# Nanobody variants against a Streptomyces anti-sigma factor antagonist

The starting design was a nanobody set against a largely helical face of a Streptomyces anti-sigma factor antagonist. All structures and outcomes here come from modelling and have not been checked by experiment.

Target: MSPSYAHAHTYRTRTCTVVEFHGEVDLDGIVEIGRQLDLATAPAAPAVVIDLSPATFVDCSGLSLLCRARRRVGERGGRLRLVCADRRVLRTLRASGLIDAFAPVPTVGEALGGLGPES

Starting nanobody: QVQLQESGGGLVQAGGSLRLSCAASGNISNIFLMGWYRQAPGKEREFVAGIVAGDLITYADSVKGRFTISRDNAKNTVYLQMNSLKPEDTAVYYCAVSKDGVTDLTESGLYWGQGTQVTVSS

Predicted complex (target, then binder):
């Protein structure tokens, strides 16, 4: 069946904000996800997990949203983790040199465990 | 629909330096990545350095600390300053551009320059 439209689901844990990408994340779907990422990264010292697990597809416009969030978090002294196990997305991150910038982990549990100050 | 013009390659002794340039023209909006790849004889093309999503600078591990990518926005030109060159840096260096709508950097939607040869003698 065709995937659903792209959207974000944002929730709060004790220590961070998790933004899930859902559906096909491409040029048509990036506005709402971008808005939620901007909200999640607006506070001082934001702690954010971006979870790509629910997305069925992420193209380079979706990766641009990750880069924007990373810049915003860095400017504000925060922490960002990426959850991604999709082989195609990981391959593109490697091919563009972004793998070290995001250091993706395969599960939300690992991302939450890694958000300590020494991470 | 994107044209790339490279220059700056040549022959240099190990330990030396070269600076590559790549000027972009044509439809240059909505670029995800602009940067450099290289291909040595008998090897697959590999990523070297790039400016991603407008301003994030990335490098392959093999060149970190030796190569610096920079950009002149007024000229739509990126540069690769290559210092401390080693014989294993010998390759044809290609400028490349990827648009936002591309799903895989190994497929269509990538634009390439003609390549410029860099040869590092021992």
């Amino acid at each position: 069946m065709s995937p659903s439209y792209a959207h974000a689901h944002t929730y709060r844990t004790r220590t961070c904000t998790v933004v899930e990408f859902h559906g096909e994340v491409d040029l048509d779907g990036i506005v709402e996800i971008g808005r939620q990422l901007d909200l999640a990264t607006a506070p001082a010292a934001p702690a954010v997990v971006i979870d790509l697990s629910p997305a069925t597809f992420v193209d380079c416009s979706g990766l641009s949203l990750l880069c924007r969030a990373r810049r915003r978090v860095g400017e504000r002294g925060g922490r960002l983790r990426l959850v991604c196990a999709d082989r195609r997305v990981l391959r593109t991150l490697r091919a563009s040199g972004l793998i070290d910038a995001f250091a993706p982990v395969p599960t939300v549990g690992e991302a939450l465990g890694g958000l300590g100050p020494e991470s | 629909q994107v044209q790339l013009q490279e220059s700056g390659g040549g022959l240099v002794q190990a330990g030396g330096s070269l600076r590559l340039s790549c000027a972009a023209s044509g439809n240059i909006s909505n670029i995800f990545l602009m940067g450099w790849y290289r291909q040595a004889p008998g090897k697959e093309r590999e990523f070297v350095a790039g400016i991603v999503a407008g301003d994030l600078i990335t490098y392959a591990d093999s060149v970190k600390g030796r190569f610096t990518i920079s950009r002149d926005n007024a000229k739509n030109t990126v540069y690769l300053q290559m210092n401390s060159l080693k014989p294993e840096d010998t390759a044809v260096y290609y400028c490349a551009v990827s648009k936002d709508g591309v799903t895989d950097l190994t497929e269509s939607g990538l634009y390439w320059g003609q390549g410029t040869q860099v040869t590092v003698s021992s």

Numbering is sequential along each chain, with no antibody scheme. CDR1 and CDR2 lay across the target's C60–R71 helix and its S96–L98 stretch, which framework residues Y37 and F47 also reached. CDR3 formed backbone hydrogen bonds with target C60 and S61. Each variant was made from, and compared with, the best design so far, called the template. Swaps always refer to nanobody residues.

## T103→I and L105→V

In CDR3, T103 rested against target F57, and L105 against target C60, T92, A95 and S96. Predicted binding was essentially unchanged, so the template stayed. V105 only grazed A95, while I103 moved onto C60, A95 and S96, perhaps making up for the shorter valine.

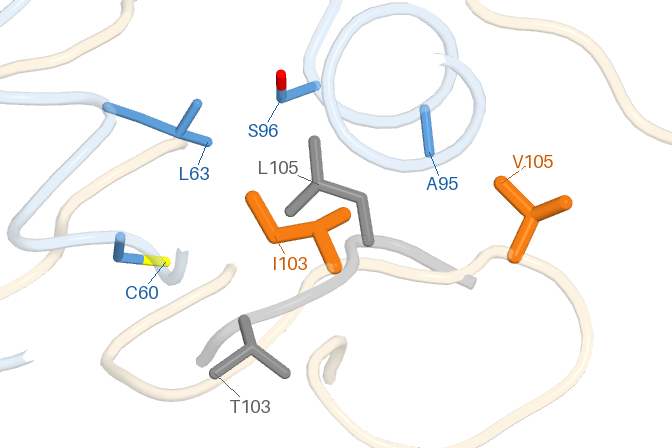
T103→I and L105→V near target C60, L63, A95 and S96, with old side chains gray, new ones orange and target residues blue. Throughout, dashed lines are the polar contacts of just the one model drawn; the text goes by what most predictions agree on, which may be fewer bonds.

## L33→M and L105→I

L33 in CDR1 touched target S96, and L105 sat between target C60 and the T92–S96 stretch. The result was a large predicted loss, with no reliable placement of the nanobody. Both swaps preserved hydrophobicity, so shape may have mattered.

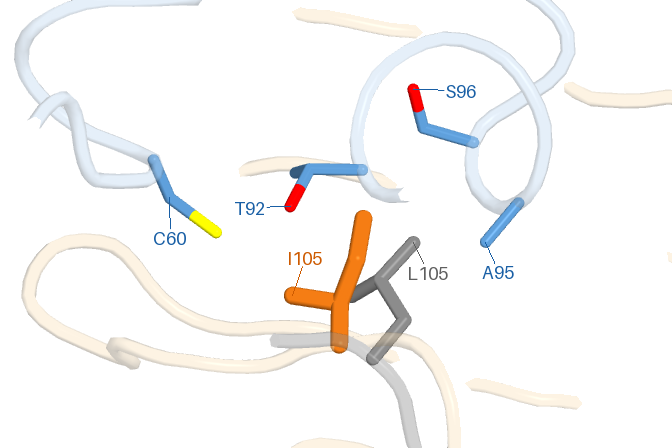
L105→I with target C60, T92, A95 and S96.

## L33→F and L105→V

The same leucines, which shared target S96, became an aromatic and a smaller branched residue. This variant was predicted to bind much more weakly and had no dependable pose. Valine had been tolerated earlier, which suggests crowding by F33, although I103 was no longer there to compensate.

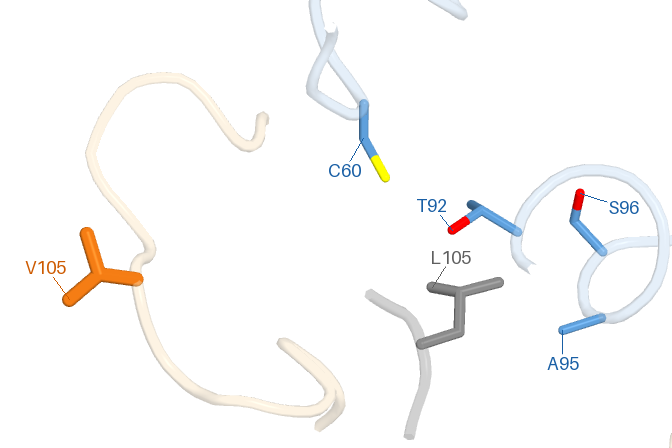
L105→V laid onto the template's pose, with target C60, T92, A95 and S96.

## L56→F and V102→T

L56 in CDR2 lay against target C67 and L98, while V102 in CDR3 made a backbone hydrogen bond with target C60. The pair brought a predicted gain and became the template. F56 kept the leucine's partners and added target R70 and A101, whereas T102 only brushed C60. Nanobody T58 also shifted its hydrogen bond from the backbone of target S96 to that of G97. The ring's wider hydrophobic coverage is a plausible cause, though neither swap was tested alone.

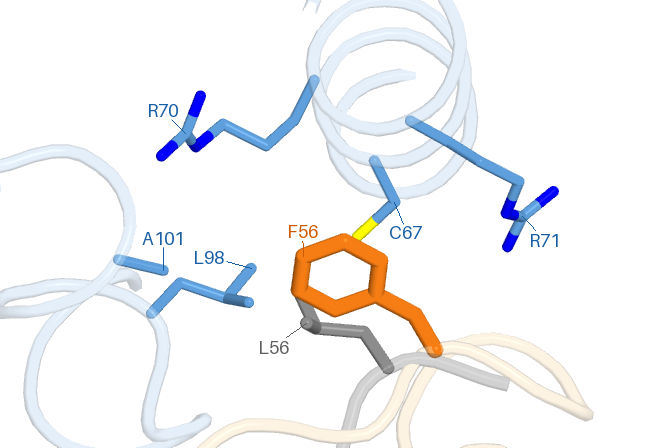
L56→F with target C67, R70, R71, L98 and A101.

## Y59→T and D100→N

Y59 in CDR2 grazed target D100, and the nanobody's own D100, in CDR3, grazed target C60. The variant was predicted to bind more weakly and was dropped. N100 formed backbone hydrogen bonds with target C60 and S61 and also bonded to S64, but T59 found no stable partner. Nanobody T58 lost its bond to target G97, and nanobody D61 lost contact with target D100. Loosening around CDR2 may have outweighed the new bonds.

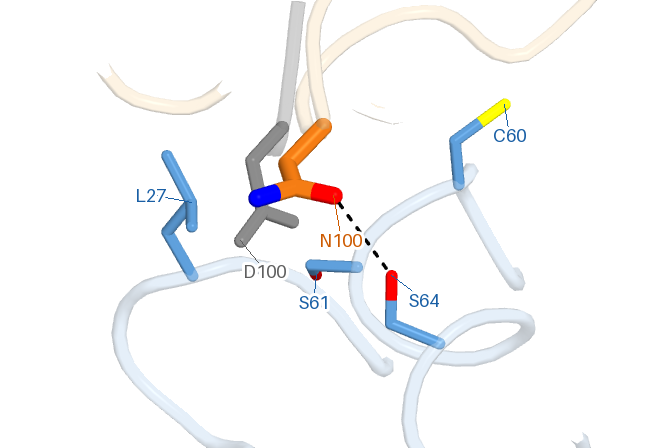
D100→N with target L27, C60, S61 and S64, the template laid onto the new pose.

## D55→P and T106→Q

D55 in CDR2 formed a salt bridge with target R71, and T106 in CDR3 leaned on target R91. A large predicted loss followed, and the pose became uncertain. Proline may have distorted CDR2 besides removing the charge, but the longer glutamine could also have contributed.

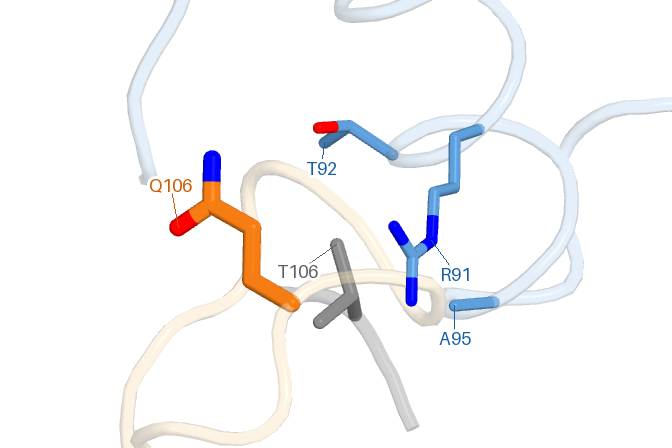
T106→Q laid onto the template's pose, with target R91, T92 and A95.

## F32→A and L33→Q

These CDR1 neighbours covered target C60 and L63 (F32) and target S96 (L33). Predicted binding fell sharply, leaving no credible complex. Trimming the ring and making its neighbour polar probably stripped away hydrophobic packing.

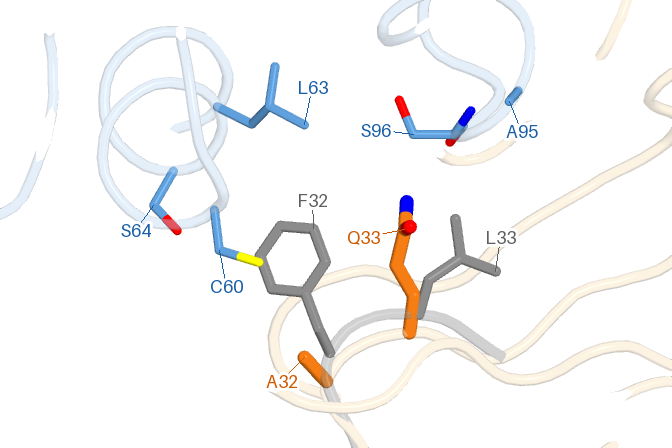
F32→A and L33→Q laid onto the template's pose, with target C60, L63, S64, A95 and S96.

## F32→L and E107→I

F32 sat on target C60 and L63, and E107 in CDR3 paired with target R91. Much weaker binding was predicted, with no settled pose. Leucine may be a poor substitute for the flat ring, and isoleucine cannot form a salt bridge; either could have been responsible.

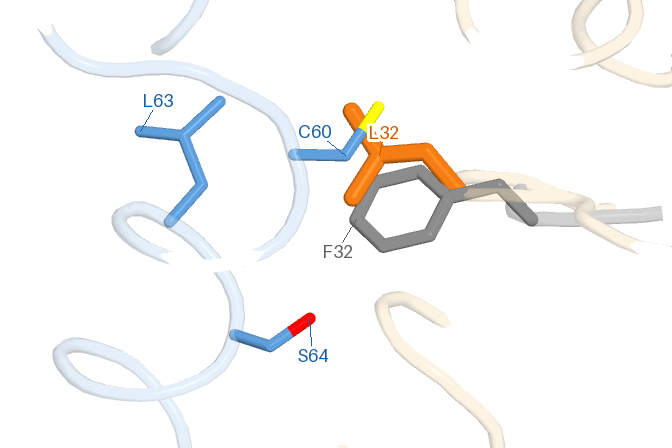
F32→L with target C60, L63 and S64.

## L33→S and T58→V

L33 contacted target S96, while T58 in CDR2 hydrogen-bonded to the backbone of target G97. The model gave a large predicted loss and could not place the nanobody reliably. Valine has threonine's shape without its hydroxyl, so a lost hydrogen bond may have compounded reduced packing at position 33.

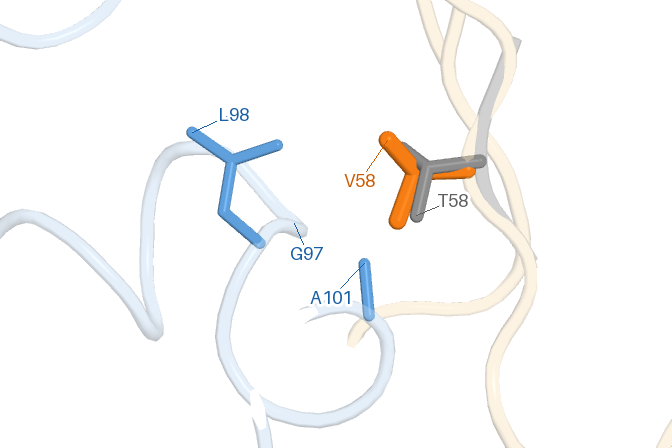
T58→V laid onto the template's pose, with target G97, L98 and A101.

## T58→N and L110→D

T58 held the backbone of target G97, and L110 in CDR3 lightly touched target A95. The variant was predicted to bind far more weakly, in no well-defined orientation. Asparagine may offer the wrong hydrogen-bond geometry, or a charge at position 110 may have unsettled CDR3.

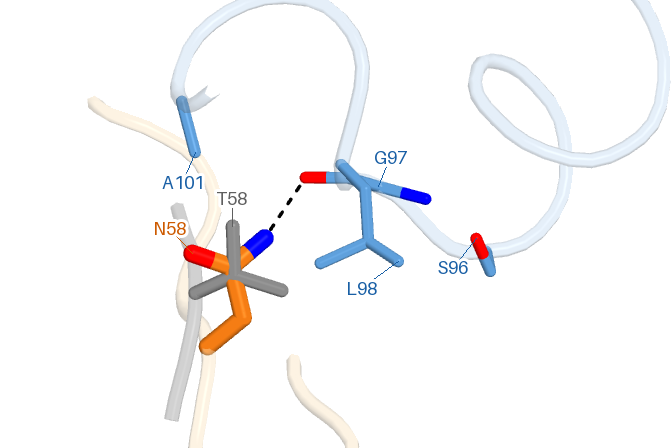
T58→N with target S96, G97, L98 and A101.

## F56→N and T106→V

F56 spanned target C67, R70, L98 and A101, and T106 rested on target R91. The outcome was a large predicted loss. V106 still met R91, but N56 retained only C67, and nanobody T58 lost its bond to target G97. Removing the ring is the likelier cause.

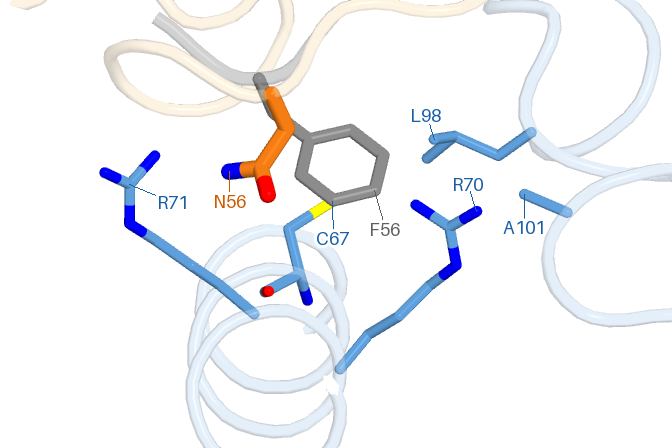
F56→N with target C67, R70, R71, L98 and A101.

## V52→M and T58→Y

In CDR2, V52 touched target L98 beside the bond from T58 to target G97. Binding was predicted to be much weaker, and no trustworthy pose emerged. Both replacements were larger and may have overfilled the space along this target loop.

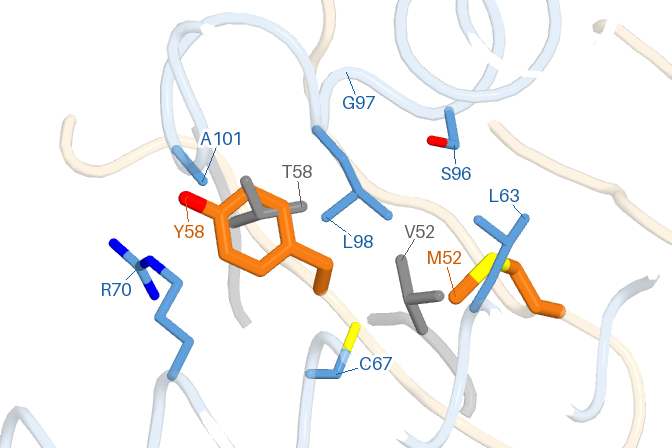
T58→Y and V52→M with target L63, C67, R70, S96, G97, L98 and A101.

## Y59→K and T103→K

Y59 skimmed target D100, and T103 lay against target F57. This pair gave a predicted loss and was not kept. K103 still touched F57, K59 had no lasting contact, and nanobody L105 came away from target D59 and L63. Neither lysine formed a salt bridge with the nearby target aspartates, so the added charge apparently earned nothing.

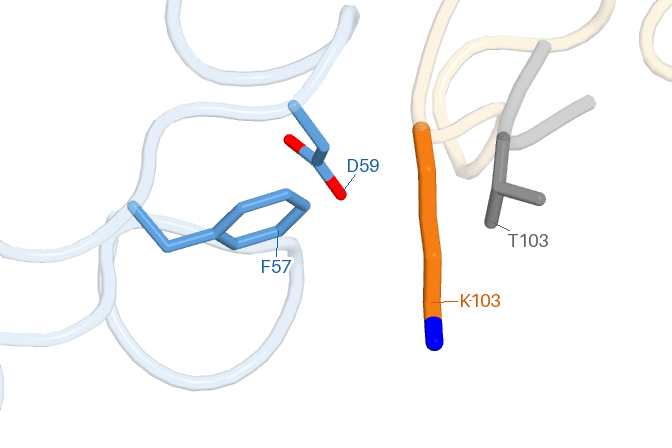
T103→K with target F57 and D59.

## D55→W and F56→K

D55 paired with target R71, next to F56 on target C67, R70, L98 and A101. The predicted loss was large, and the pose could not be trusted. Lysine would put positive charge near the target's arginines while giving up the ring's packing, though the bulky tryptophan may share the blame.

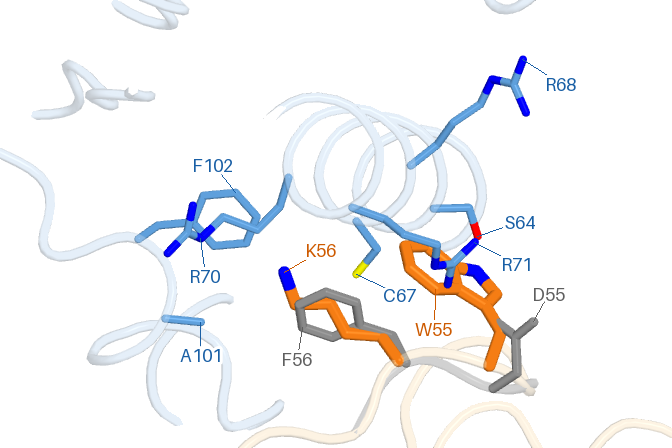
F56→K and D55→W laid onto the template's pose, with target S64, C67, R68, R70, R71, A101 and F102.

## D100→L and T103→I

In CDR3, nanobody D100 made only glancing contact with target C60, and T103 rested on target F57. The variant was predicted to bind more tightly and became the template. L100 packed against target L27 and S61 and made backbone hydrogen bonds with C60 and S61, while nanobody T102 gained one with C60. I103 lightly touched target F57, V58, D59, R88 and T92. N100 had made the same backbone bonds as L100 in a variant predicted to be weaker, so hydrophobic packing may have helped here, although the partner swaps differed.

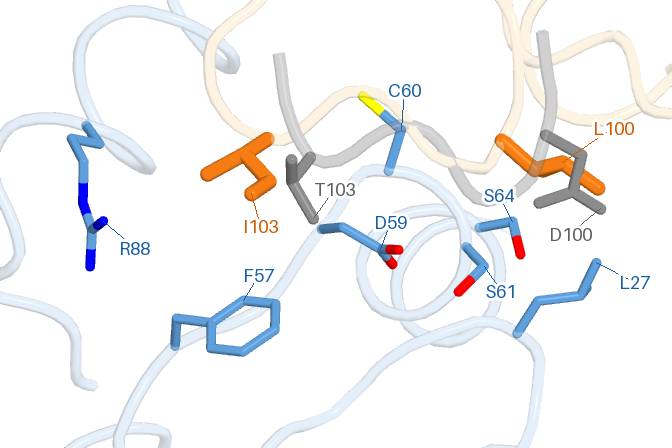
D100→L and T103→I with target L27, F57, D59, C60, S61, S64 and R88, the previous template laid onto the new pose.

## D55→T and S98→I

D55 still formed its salt bridge with target R71, while S98 in CDR3 had no consistent target contact. The swaps produced a predicted gain and were carried forward. T55 made no stable contact, and I98 only brushed target C60 and S96. Nanobody I103 settled onto target D59, but L105 lost contacts with target T92 and A95. These changes do not readily explain the gain, though the salt bridge was evidently dispensable.

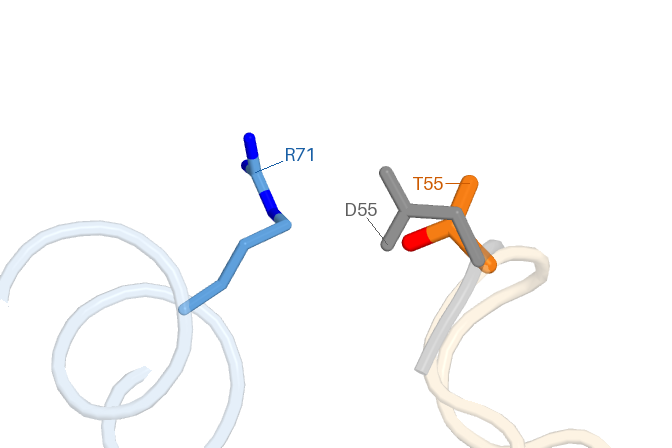
D55→T with target R71.

## L33→S and I103→T

L33 lay on target S96, and I103 now packed against target F57, D59 and R88. The variant was predicted to bind more weakly, so the template stood. S33 scarcely reached S96, and T103 kept F57 and D59 but lost R88. Reduced packing at either site could account for this. The pose survived S33 here, hinting that T58→V had contributed to the earlier collapse, albeit on a different template.

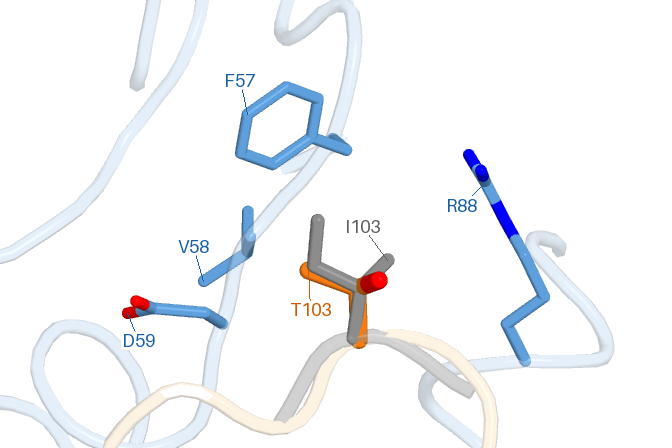
I103→T with target F57, V58, D59 and R88.

## The resulting design

The best design carried D55→T, L56→F, S98→I, D100→L, V102→T and T103→I. It was predicted to bind much more tightly than the starting nanobody, with a confidently modelled interface.

Final nanobody: QVQLQESGGGLVQAGGSLRLSCAASGNISNIFLMGWYRQAPGKEREFVAGIVAGTFITYADSVKGRFTISRDNAKNTVYLQMNSLKPEDTAVYYCAVIKLGTIDLTESGLYWGQGTQVTVSS

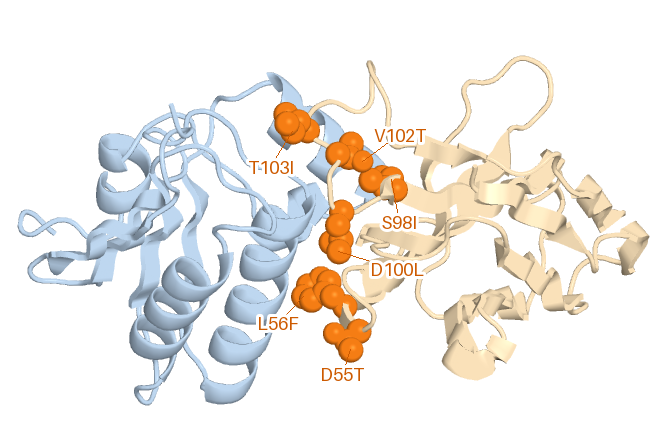
The final complex, with the target pale blue, the nanobody pale orange and side chains that differ from the start as orange spheres.

## What this target wants

The predictions favor hydrophobic cover along the target's C60–R70 helix and around S96–L98. On the nanobody, that meant an aromatic F56 over target C67, R70 and L98, F32 over target C60 and L63, and L33 on target S96. Beside target G97 and L98, they favor compact side chains, with V52 packing and T58 hydrogen-bonding to the backbone.

In CDR3, the predictions favor backbone hydrogen bonds from positions 100 and 102 to the target's C60–S61 segment, along with nonpolar L100 and I103. In the final model, nanobody D104 formed a salt bridge with target R91, and L105 and T106 packed against that arginine. A salt bridge to target R71 appeared optional.

The changes to avoid are polar or charged residues at position 56, extra bulk at 52 and 58, and replacement of F32, L33, T58 or Y59. Every variant altering those residues brought a predicted loss, but swaps always came in pairs, so each individual preference remains an inference.